# Redesigning a minibinder against YdaF

The target is the putative ribosomal N-acetyltransferase YdaF.

Target sequence: MHQLLELETTRFTLRKIEDRDLETLHSYWSDEAVTKYMNATFKSMEQTRQMVDILNILPEIGEGRRWVIVEKANGVVVGSCGYHNLKVEHRRAEVGFELGREHWGRGIMQEVMHRIIRHCFEDLNLNRIEAFVTAGNHRSLKALEKLGFKQEGVLRKYEFIRTDFHDQVILSLLRSDWGNNCCWNFQ

Starting binder sequence: MTVEELEREVDEFAERVDKALEDPYFNRQWWFYYSAWLFLKILEFLEDPSVSEEDKERLRRRVESLRKYEPVFGPEFEEALEEVFQ

Modelled complex:
């Protein structure tokens, strides 16, 4: 059985996280501006290694998959993305990503998440994809809405992060929304 | 996996969780995924009819050390652990 599932976009390869990625991922996961979709900012390489090990376990337990995003032109890892909390019996999963701060504003999230969403609907046969965004993160909310996600509500004081409880916005994208969206097929 | 490999995985899980619990950034859900993987491997070993009863008993003795994490992970972890000893 091949455990390597790679995905491609125009500018990026999505591949399994490897030991050679640890320093780059640590630079992103130790940056508070980047860690909005993670519960913590990591302070040590050991924390980063432990998270990578856990993320690479997800496919074995049927809970998800996480990729690094590699720019084809230069081989640089610009972030990571994937899905987790996979419920095959309900045909749903949660998606997440982060990009290094220096890679923001390049349309990377739109390009990469479009490919992940296609994989979820077409290859995994999912019906519903979920995302959670800290309240007030208007950039992430706007980005997900451009991908076709709809806000469904606010989960009050849903997560304890560092020293306080934070509201989370829940968003979703349905298979039926995906099938009728011509914006996904430009060019 | 061999019984020696699984014993190392059990020990490594315990060491990593103990250290993670000292950190204020502990996220129970991600560590629960790790535990689910570990129990999957343990149960596959215990259900393998080609594995000797001596090796199965040896693994059960090592898994006993994981009981101290029942308060950390809650009822699903407790149920998985009880399945090992039935």
């Amino acid at each position: 059985m091949h455990q390597l599932l790679e995905l491609e976009t125009t500018r990026f390869t999505l591949r399994k996280i490897e030991d050679r990625d640890l320093e780059t991922l640590h630079s992103y996961w130790s940056d508070e501006a980047v860690t909005k979709y993670m519960n913590a900012t990591f302070k040590s390489m050991e924390q980063t290694r432990q998270m990578v090990d856990i993320l690479n376990i997800l496919p074995e337990i049927g809970e998800g998959r996480r990729w690094v995003i590699v720019e084809k032109a230069n081989g640089v890892v610009v972030g990571s993305c994937g899905y987790h909390n996979l419920k095959v019996e309900h045909r749903r999963a949660e998606v997440g990503f982060e990009l290094g701060r220096e890679h923001w504003g390049r349309g990377i999230m739109q390009e990469v998440m479009h490919r992940i969403i296609r994989h979820c609907f077409e290859d995994l046969n999912l019906n519903r994809i979920e995302a959670f965004v800290t309240a007030g993160n208007h950039r992430s909310l706007k980005a997900l809405e451009k991908l076709g996600f709809k806000q469904e509500g606010v989960l009050r004081k849903y997560e304890f992060i560092r020293t306080d409880f934070h509201d989370q916005v829940i968003l979703s994208l349905l298979r039926s929304d995906w099938g009728n969206n011509c914006c996904w097929n430009f060019q | 996996m061999t019984v020696e490999e699984l014993e190392r995985e059990v020990d490594e899980f315990a060491e990593r969780v103990d250290k993670a619990l000292e950190d204020p950034y502990f996220n129970r859900q991600w560590w629960f995924y790790y535990s689910a993987w570990l129990f999957l491997k343990i149960l596959e070993f215990l259900e393998d009819p080609s594995v000797s009863e001596e090796d199965k008993e040896r693994l059960r003795r090592r898994v006993e050390s994981l009981r101290k994490y029942e308060p950390v992970f809650g009822p699903e972890f407790e149920e998985a652990l009880e399945e090992v000893f039935q």

All structures here are predicted, and every shift in binding is computed from them rather than measured.

## 1. Positions 16 and 30

Changing the binder's R to T at position 16 and W to L at position 30 gives a variant that scores far below its parent, the starting design. In the parent, R16 on helix 1 forms a salt bridge with target D53, while W30 on helix 2 nestles among target M51, I54, L55, L58 and H84. The variant cannot be placed reliably on the target. Leucine may be too small for that patch, but either change could be responsible.

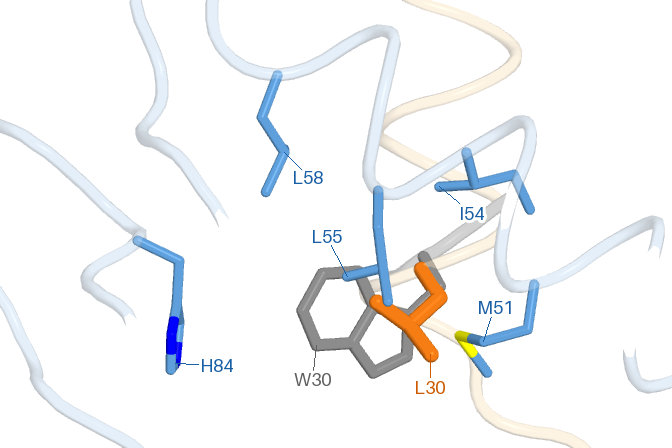
W to L at position 30, with the old side chain gray, the new one orange, and target M51, I54, L55, L58 and H84 blue. In every panel, a dashed line is a polar contact in that particular model; only those that persist from model to model count as bonds in the text.

## 2. Positions 30 and 39

W to F at position 30, with F to Y at position 39, is predicted to diminish binding sharply. F39, also on helix 2, has no persistent target contact in the parent, and the variant's binding mode is uncertain. Suspicion falls on position 30, where phenylalanine stays aromatic but covers less surface than tryptophan, though the changes are not separated.

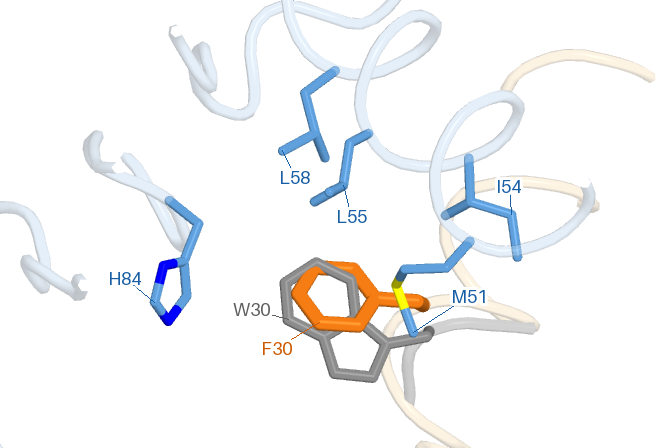
W to F at position 30, beside target M51, I54, L55, L58 and H84.

## 3. Positions 23, 25 and 30

This variant combines D to T at position 23, Y to E at position 25 and W to A at position 30, and the predicted effect is strongly negative. In the parent's loop, D23 hydrogen-bonds to target Q47 and Y25 rests on target A40. No dependable complex emerges for the variant. Removing the W30 ring is a plausible cause, although the loop changes may contribute.

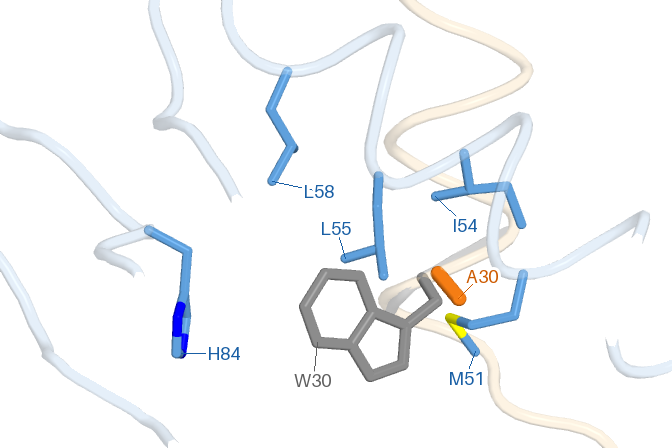
W to A at position 30, facing target M51, I54, L55, L58 and H84.

## 4. Positions 25 and 34

With Y to I at position 25 and Y to F at position 34, the binder scores far below the parent. I25 still meets target A40, and F34 on helix 2 lies against target I54 and I57 as the tyrosine does. The loop gains a branched side chain and the helix loses a hydroxyl, but the contacts do not explain the drop.

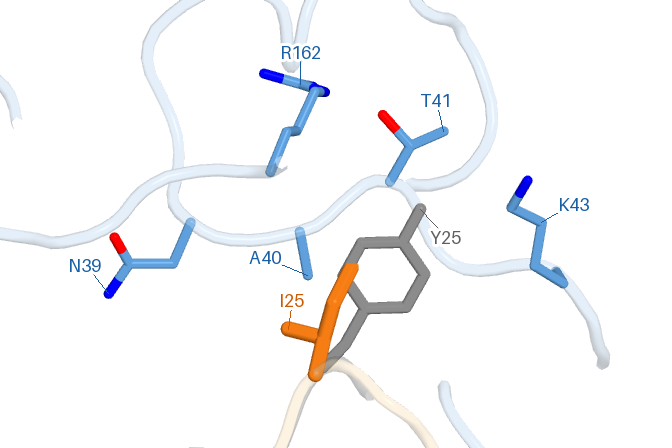
Y to I at position 25, near target N39, A40, T41, K43 and R162.

## 5. Position 25

Y to D at position 25 is predicted to boost binding. Aspartate keeps the contact with target A40, while binder Y34 loses its contact with target I57, so packing offers no obvious explanation. A small acidic residue may suit a loop near the target's positively charged K43 and R162. This variant becomes the parent.

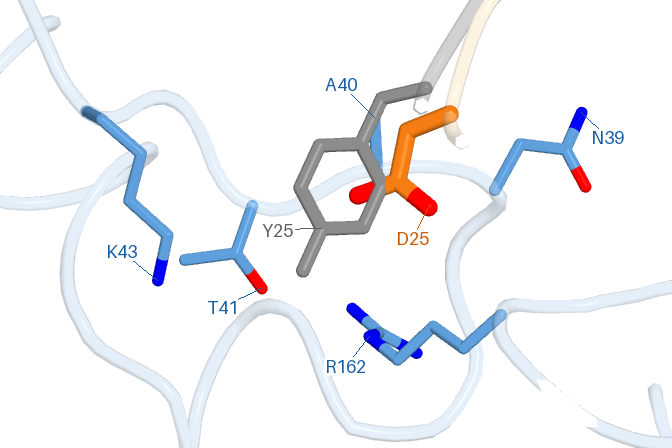
Y to D at position 25, near target N39, A40, T41, K43 and R162.

## 6. Positions 16 and 40

For R to K at position 16 together with L to R at position 40, the predicted effect is negative. K16 gives up the salt bridge to target D53 and instead leans on target Q50, with a hydrogen bond. On helix 2, L40 only grazes target E60 and I61, whereas R40 hydrogen-bonds to their backbones and presses against I61. Those additions may not repay the lost D53 interaction or the cost of ordering a flexible arginine.

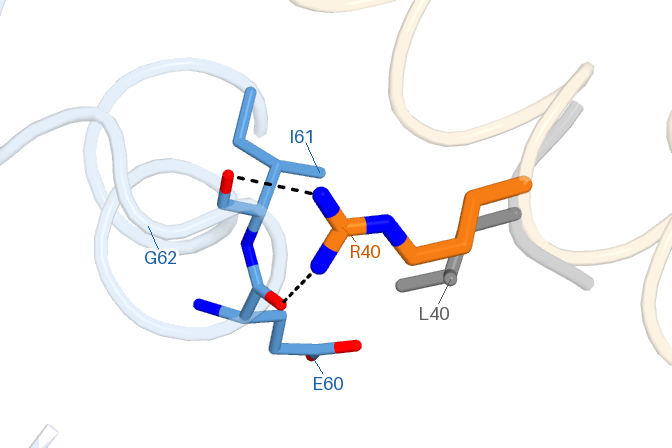
L to R at position 40, alongside target E60, I61 and G62.

## 7. Position 31

W to F at position 31 scores far below the parent. From helix 2, W31 covers target Q50 and I54, while F31 just brushes Q50. As this is the only change, aromatic character alone appears insufficient here, and the reach of the larger ring probably matters.

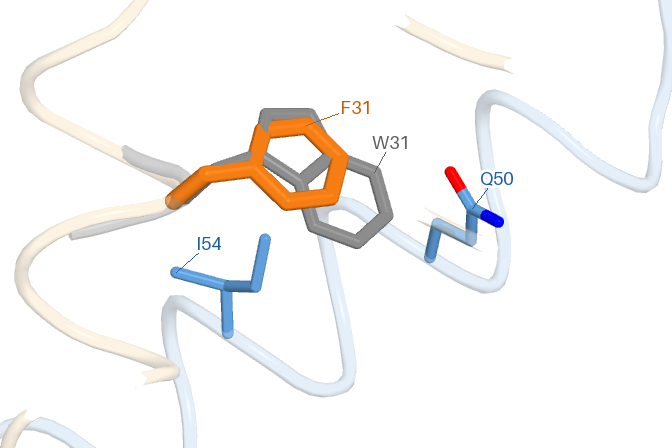
W to F at position 31, opposite target Q50 and I54.

## 8. Position 30

The predicted effect of W to D at position 30 is strongly negative. A short, charged side chain replaces the ring that sits among target M51, I54, L55, L58 and H84, and the binder no longer has a well-defined placement. A carboxylate is costly to bury against so nonpolar a surface. Together with the leucine, phenylalanine and alanine variants, this suggests the site needs tryptophan's broad hydrophobic face.

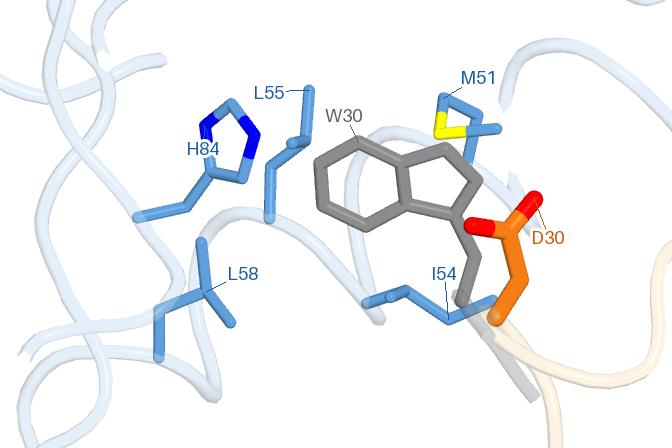
W to D at position 30, with target M51, I54, L55, L58 and H84.

## 9. Position 37

Changing W to K at position 37 is predicted to diminish binding greatly. W37, further along helix 2, lies across target I57, E60 and I61 and also hydrogen-bonds to E60. Lysine could in principle pair with that glutamate, but no trustworthy arrangement is found. Tryptophan probably suits the spot because it offers a hydrogen-bond donor while covering the isoleucines.

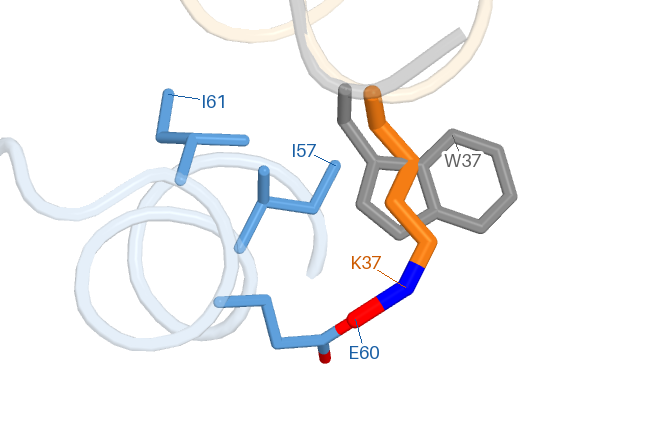
W to K at position 37, next to target I57, E60 and I61.

## 10. Positions 16, 23 and 40

A variant carrying R to D at position 16, D to P at position 23 and L to R at position 40 scores far below the parent. The parent's contacts here are the salt bridge to target D53, the hydrogen bond to target Q47 and a light touch on target E60 and I61. The new interface is too uncertain to read. Repulsion between binder D16 and target D53, or a loop strained by proline, could each contribute.

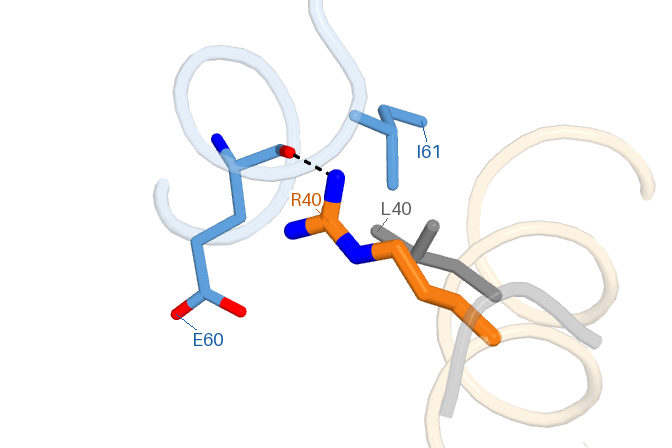
L to R at position 40, near target E60 and I61.

## 11. Positions 27 and 36

N to Q at position 27, paired with A to R at position 36, has a positive predicted effect. In the loop, N27 hardly reaches target N39, but the longer Q27 hydrogen-bonds to its backbone and fits against both N39 and target M51. On helix 2, A36 only skims target I61, whereas R36 forms a salt bridge with target E63. Added reach plausibly helps at either site, and both changes pass into the new parent.

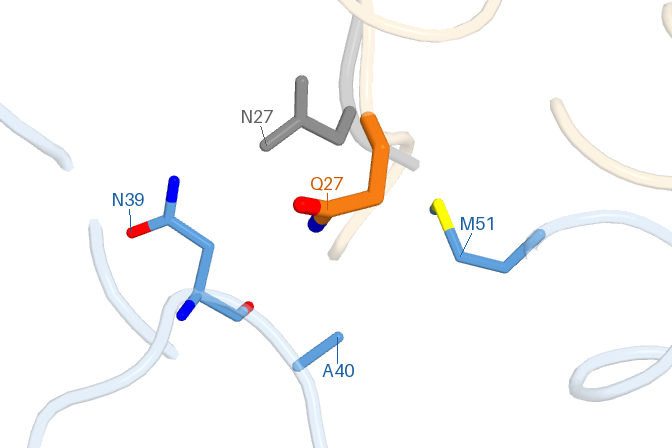
N to Q at position 27, beside target N39, A40 and M51.

## 12. Positions 19, 27 and 33

Together, K to M at position 19, Q to F at position 27 and Y to D at position 33 are predicted to diminish binding. M19 on helix 1 loses the salt bridge to target E46. F27 keeps none of the glutamine's contacts, although binder F26 now meets target F42, Q47 and Q50. On helix 2, D33 still touches target L58 and I61, but loses tyrosine's hydrogen bond to the target N85 backbone and brings negative charge close to target E63. Poorer charge matching is a reasonable reading, with no single change isolated.

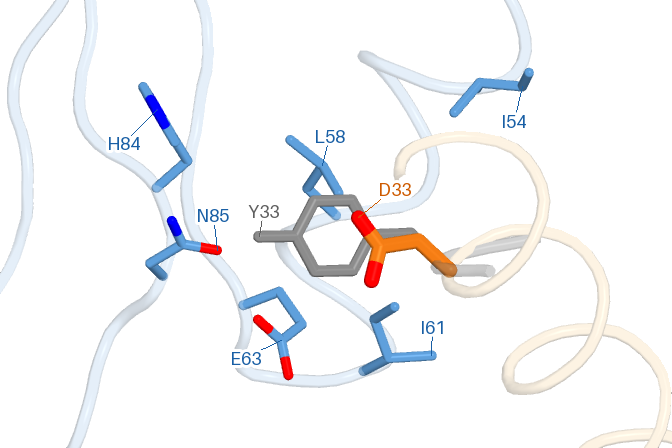
Y to D at position 33, among target I54, L58, I61, E63, H84 and N85.

## 13. Positions 12 and 63

With E to Y at position 12 and V to A at position 63, the variant scores below the parent. E12 on helix 1 has no lasting target contact, and Y12 only grazes target Q50. Binder position 63, on helix 3, makes no stable contact either way. Elsewhere, binder D25 regains contact with target A40, but R16 loses its salt bridge to target D53 and K19 its packing against target E46. These indirect losses, or poorer packing within the binder, may account for the result.

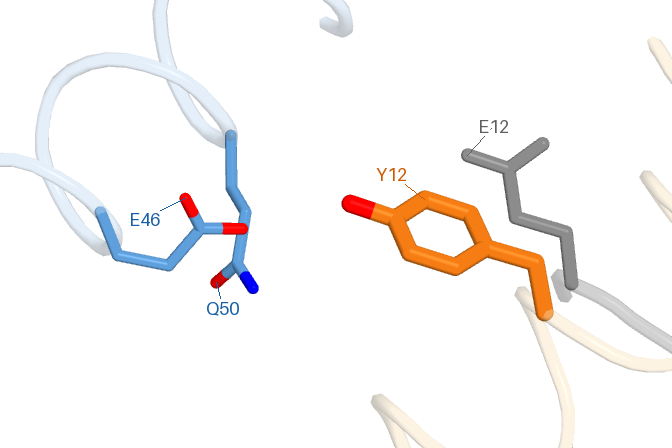
E to Y at position 12, near target E46 and Q50.

## 14. Positions 25 and 33

D to E at position 25 plus Y to F at position 33 scores about level with the parent, which is retained. D25 contacts target R162 and hydrogen-bonds to its backbone. E25 instead makes salt bridges with target K43 and R162, touches A40 and bonds to the T41 backbone. F33 preserves the packing against target L58, I61 and E63 but lacks the hydroxyl that bonds to N85. Gains and losses may cancel, or both changes may be nearly neutral.

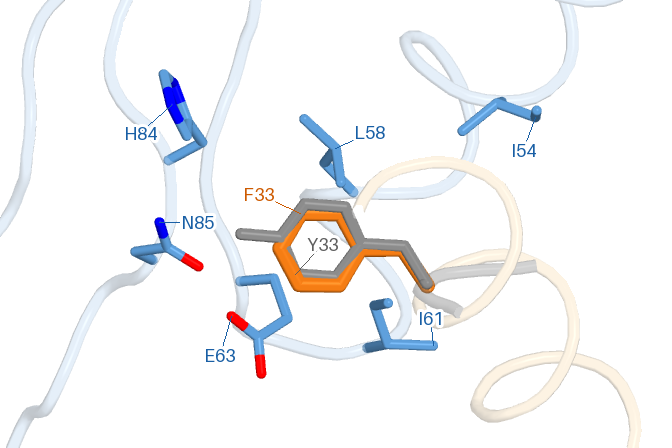
Y to F at position 33, among target I54, L58, I61, E63, H84 and N85.

## 15. Positions 12, 16 and 39

Combining E to Y at position 12, R to S at position 16 and F to L at position 39 gives a variant that scores above the parent. Y12 now lies against target Q50 and hydrogen-bonds to target D53, while S16 trades arginine's D53 salt bridge for a hydrogen bond to Q50. Position 39 still has no regular target partner. Binder Y34 gains contact with target D53, and K19 loses its packing against target E46.

The small serine may make room for tyrosine to reach D53, which it does not do alongside R16 in variant 13, though a role for L39 cannot be excluded. All three changes are carried forward.

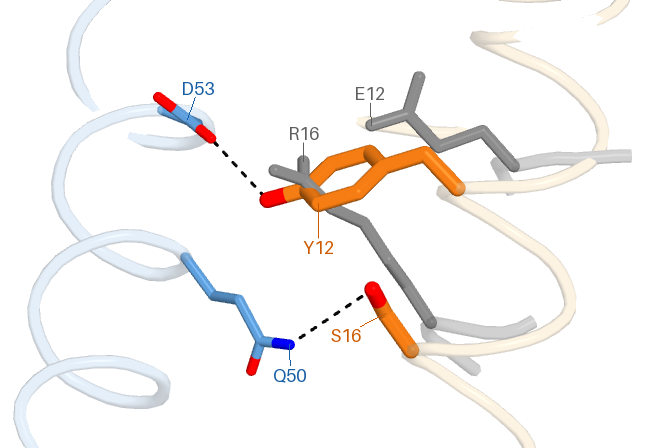
R to S at position 16 and E to Y at position 12, with target Q50 and D53.

## 16. Positions 23, 31 and 33

For D to Y at position 23, W to S at position 31 and Y to Q at position 33, the predicted effect is strongly negative. In this parent, D23 pairs with target K43, W31 covers target Q50 and I54, and Y33 engages target L58, I61, E63 and N85. How the variant would sit is unresolved. Given variant 7, losing W31 could be enough by itself.

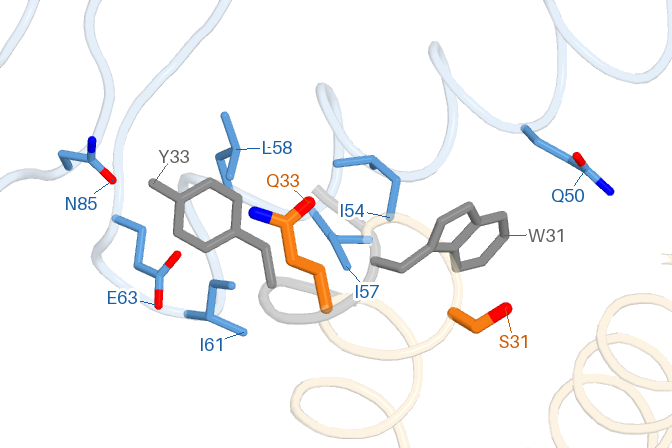
Y to Q at position 33 and W to S at position 31, facing target Q50, I54, L58, I61, E63 and N85.

## 17. Position 23

D to T at position 23 leaves predicted binding essentially unchanged. The neutral threonine loses the salt bridge to target K43 and finds no steady replacement. That ion pair apparently adds little, perhaps because water competes for both charges. The parent keeps D23.

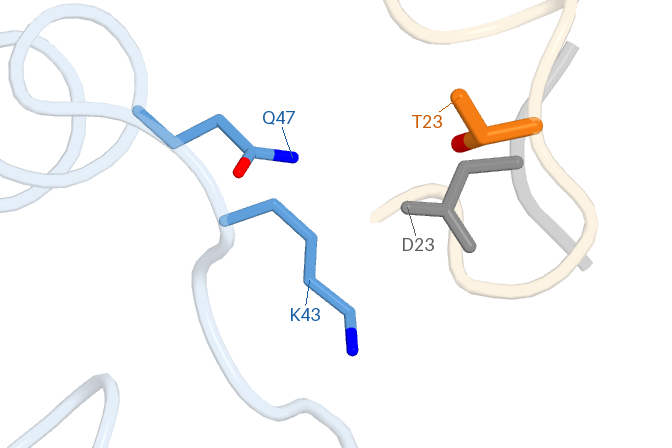
D to T at position 23, near target K43 and Q47.

## 18. Position 55

The predicted effect of D to S at position 55 is about neutral. Neither side chain holds a target contact from this site on helix 3, which fits the lack of response. The change is not kept.

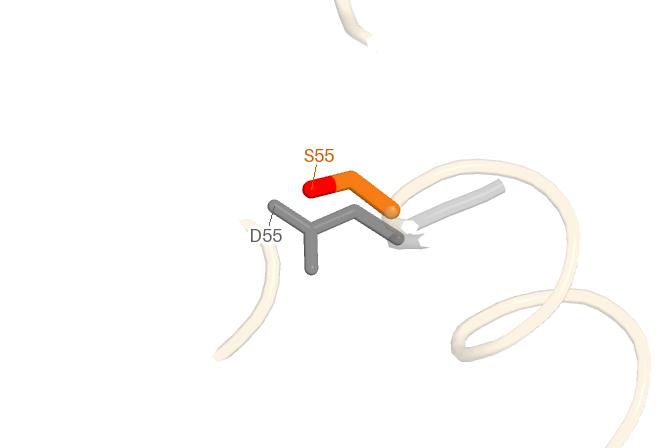
D to S at position 55, with no target residue close enough to be drawn.

## The best design and what YdaF favors

Variant 15 is the best overall, scoring far above the starting design with a confidently predicted interface. It carries E to Y at position 12, R to S at position 16, Y to D at position 25, N to Q at position 27, A to R at position 36 and F to L at position 39.

Final binder sequence: MTVEELEREVDYFAESVDKALEDPDFQRQWWFYYSRWLLLKILEFLEDPSVSEEDKERLRRRVESLRKYEPVFGPEFEEALEEVFQ

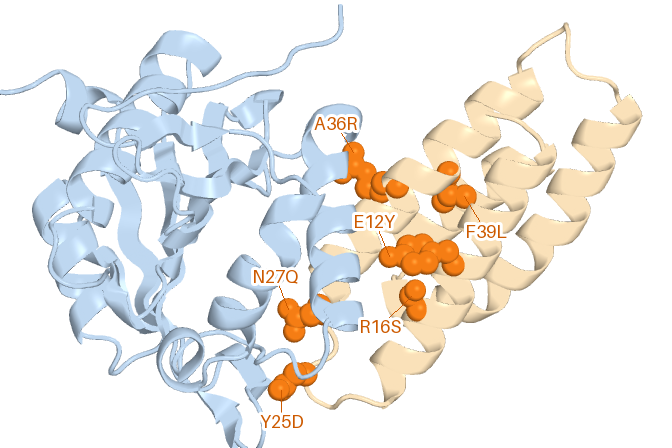
The whole final complex, with the target pale blue, the binder pale orange and the side chains that differ from the start as orange spheres.

Above all, the predictions favor an aromatic face on binder helix 2, laid over target M51, I54, L55, I57, L58 and I61. Tryptophan is preferred at binder positions 30, 31 and 37, where single substitutions each bring a large predicted loss. Y33 and Y34 complete that face. Phenylalanine appears tolerable at 33, while at 34 it occurs only in a much poorer double variant.

Around this core, the favored binder residues complement the target's polar groups: K19, R36 and K41 face target E46, E63 and E60, respectively. In the binder's loop, the predictions favor an acidic residue at 25, near target R162, and glutamine at 27 against target M51, though Q27 is supported only jointly with R36. On helix 1, Y12 and S16 together engage target Q50 and D53, and their support is shared with L39.

The predictions argue against shrinking the core tryptophans or replacing them with charged residues. More tentatively, they disfavor leaving target D53 without a polar partner and placing acidic side chains beside target D53 or E63. Binder positions 23 and 55 are more forgiving, each accepting a small neutral polar residue with little predicted effect.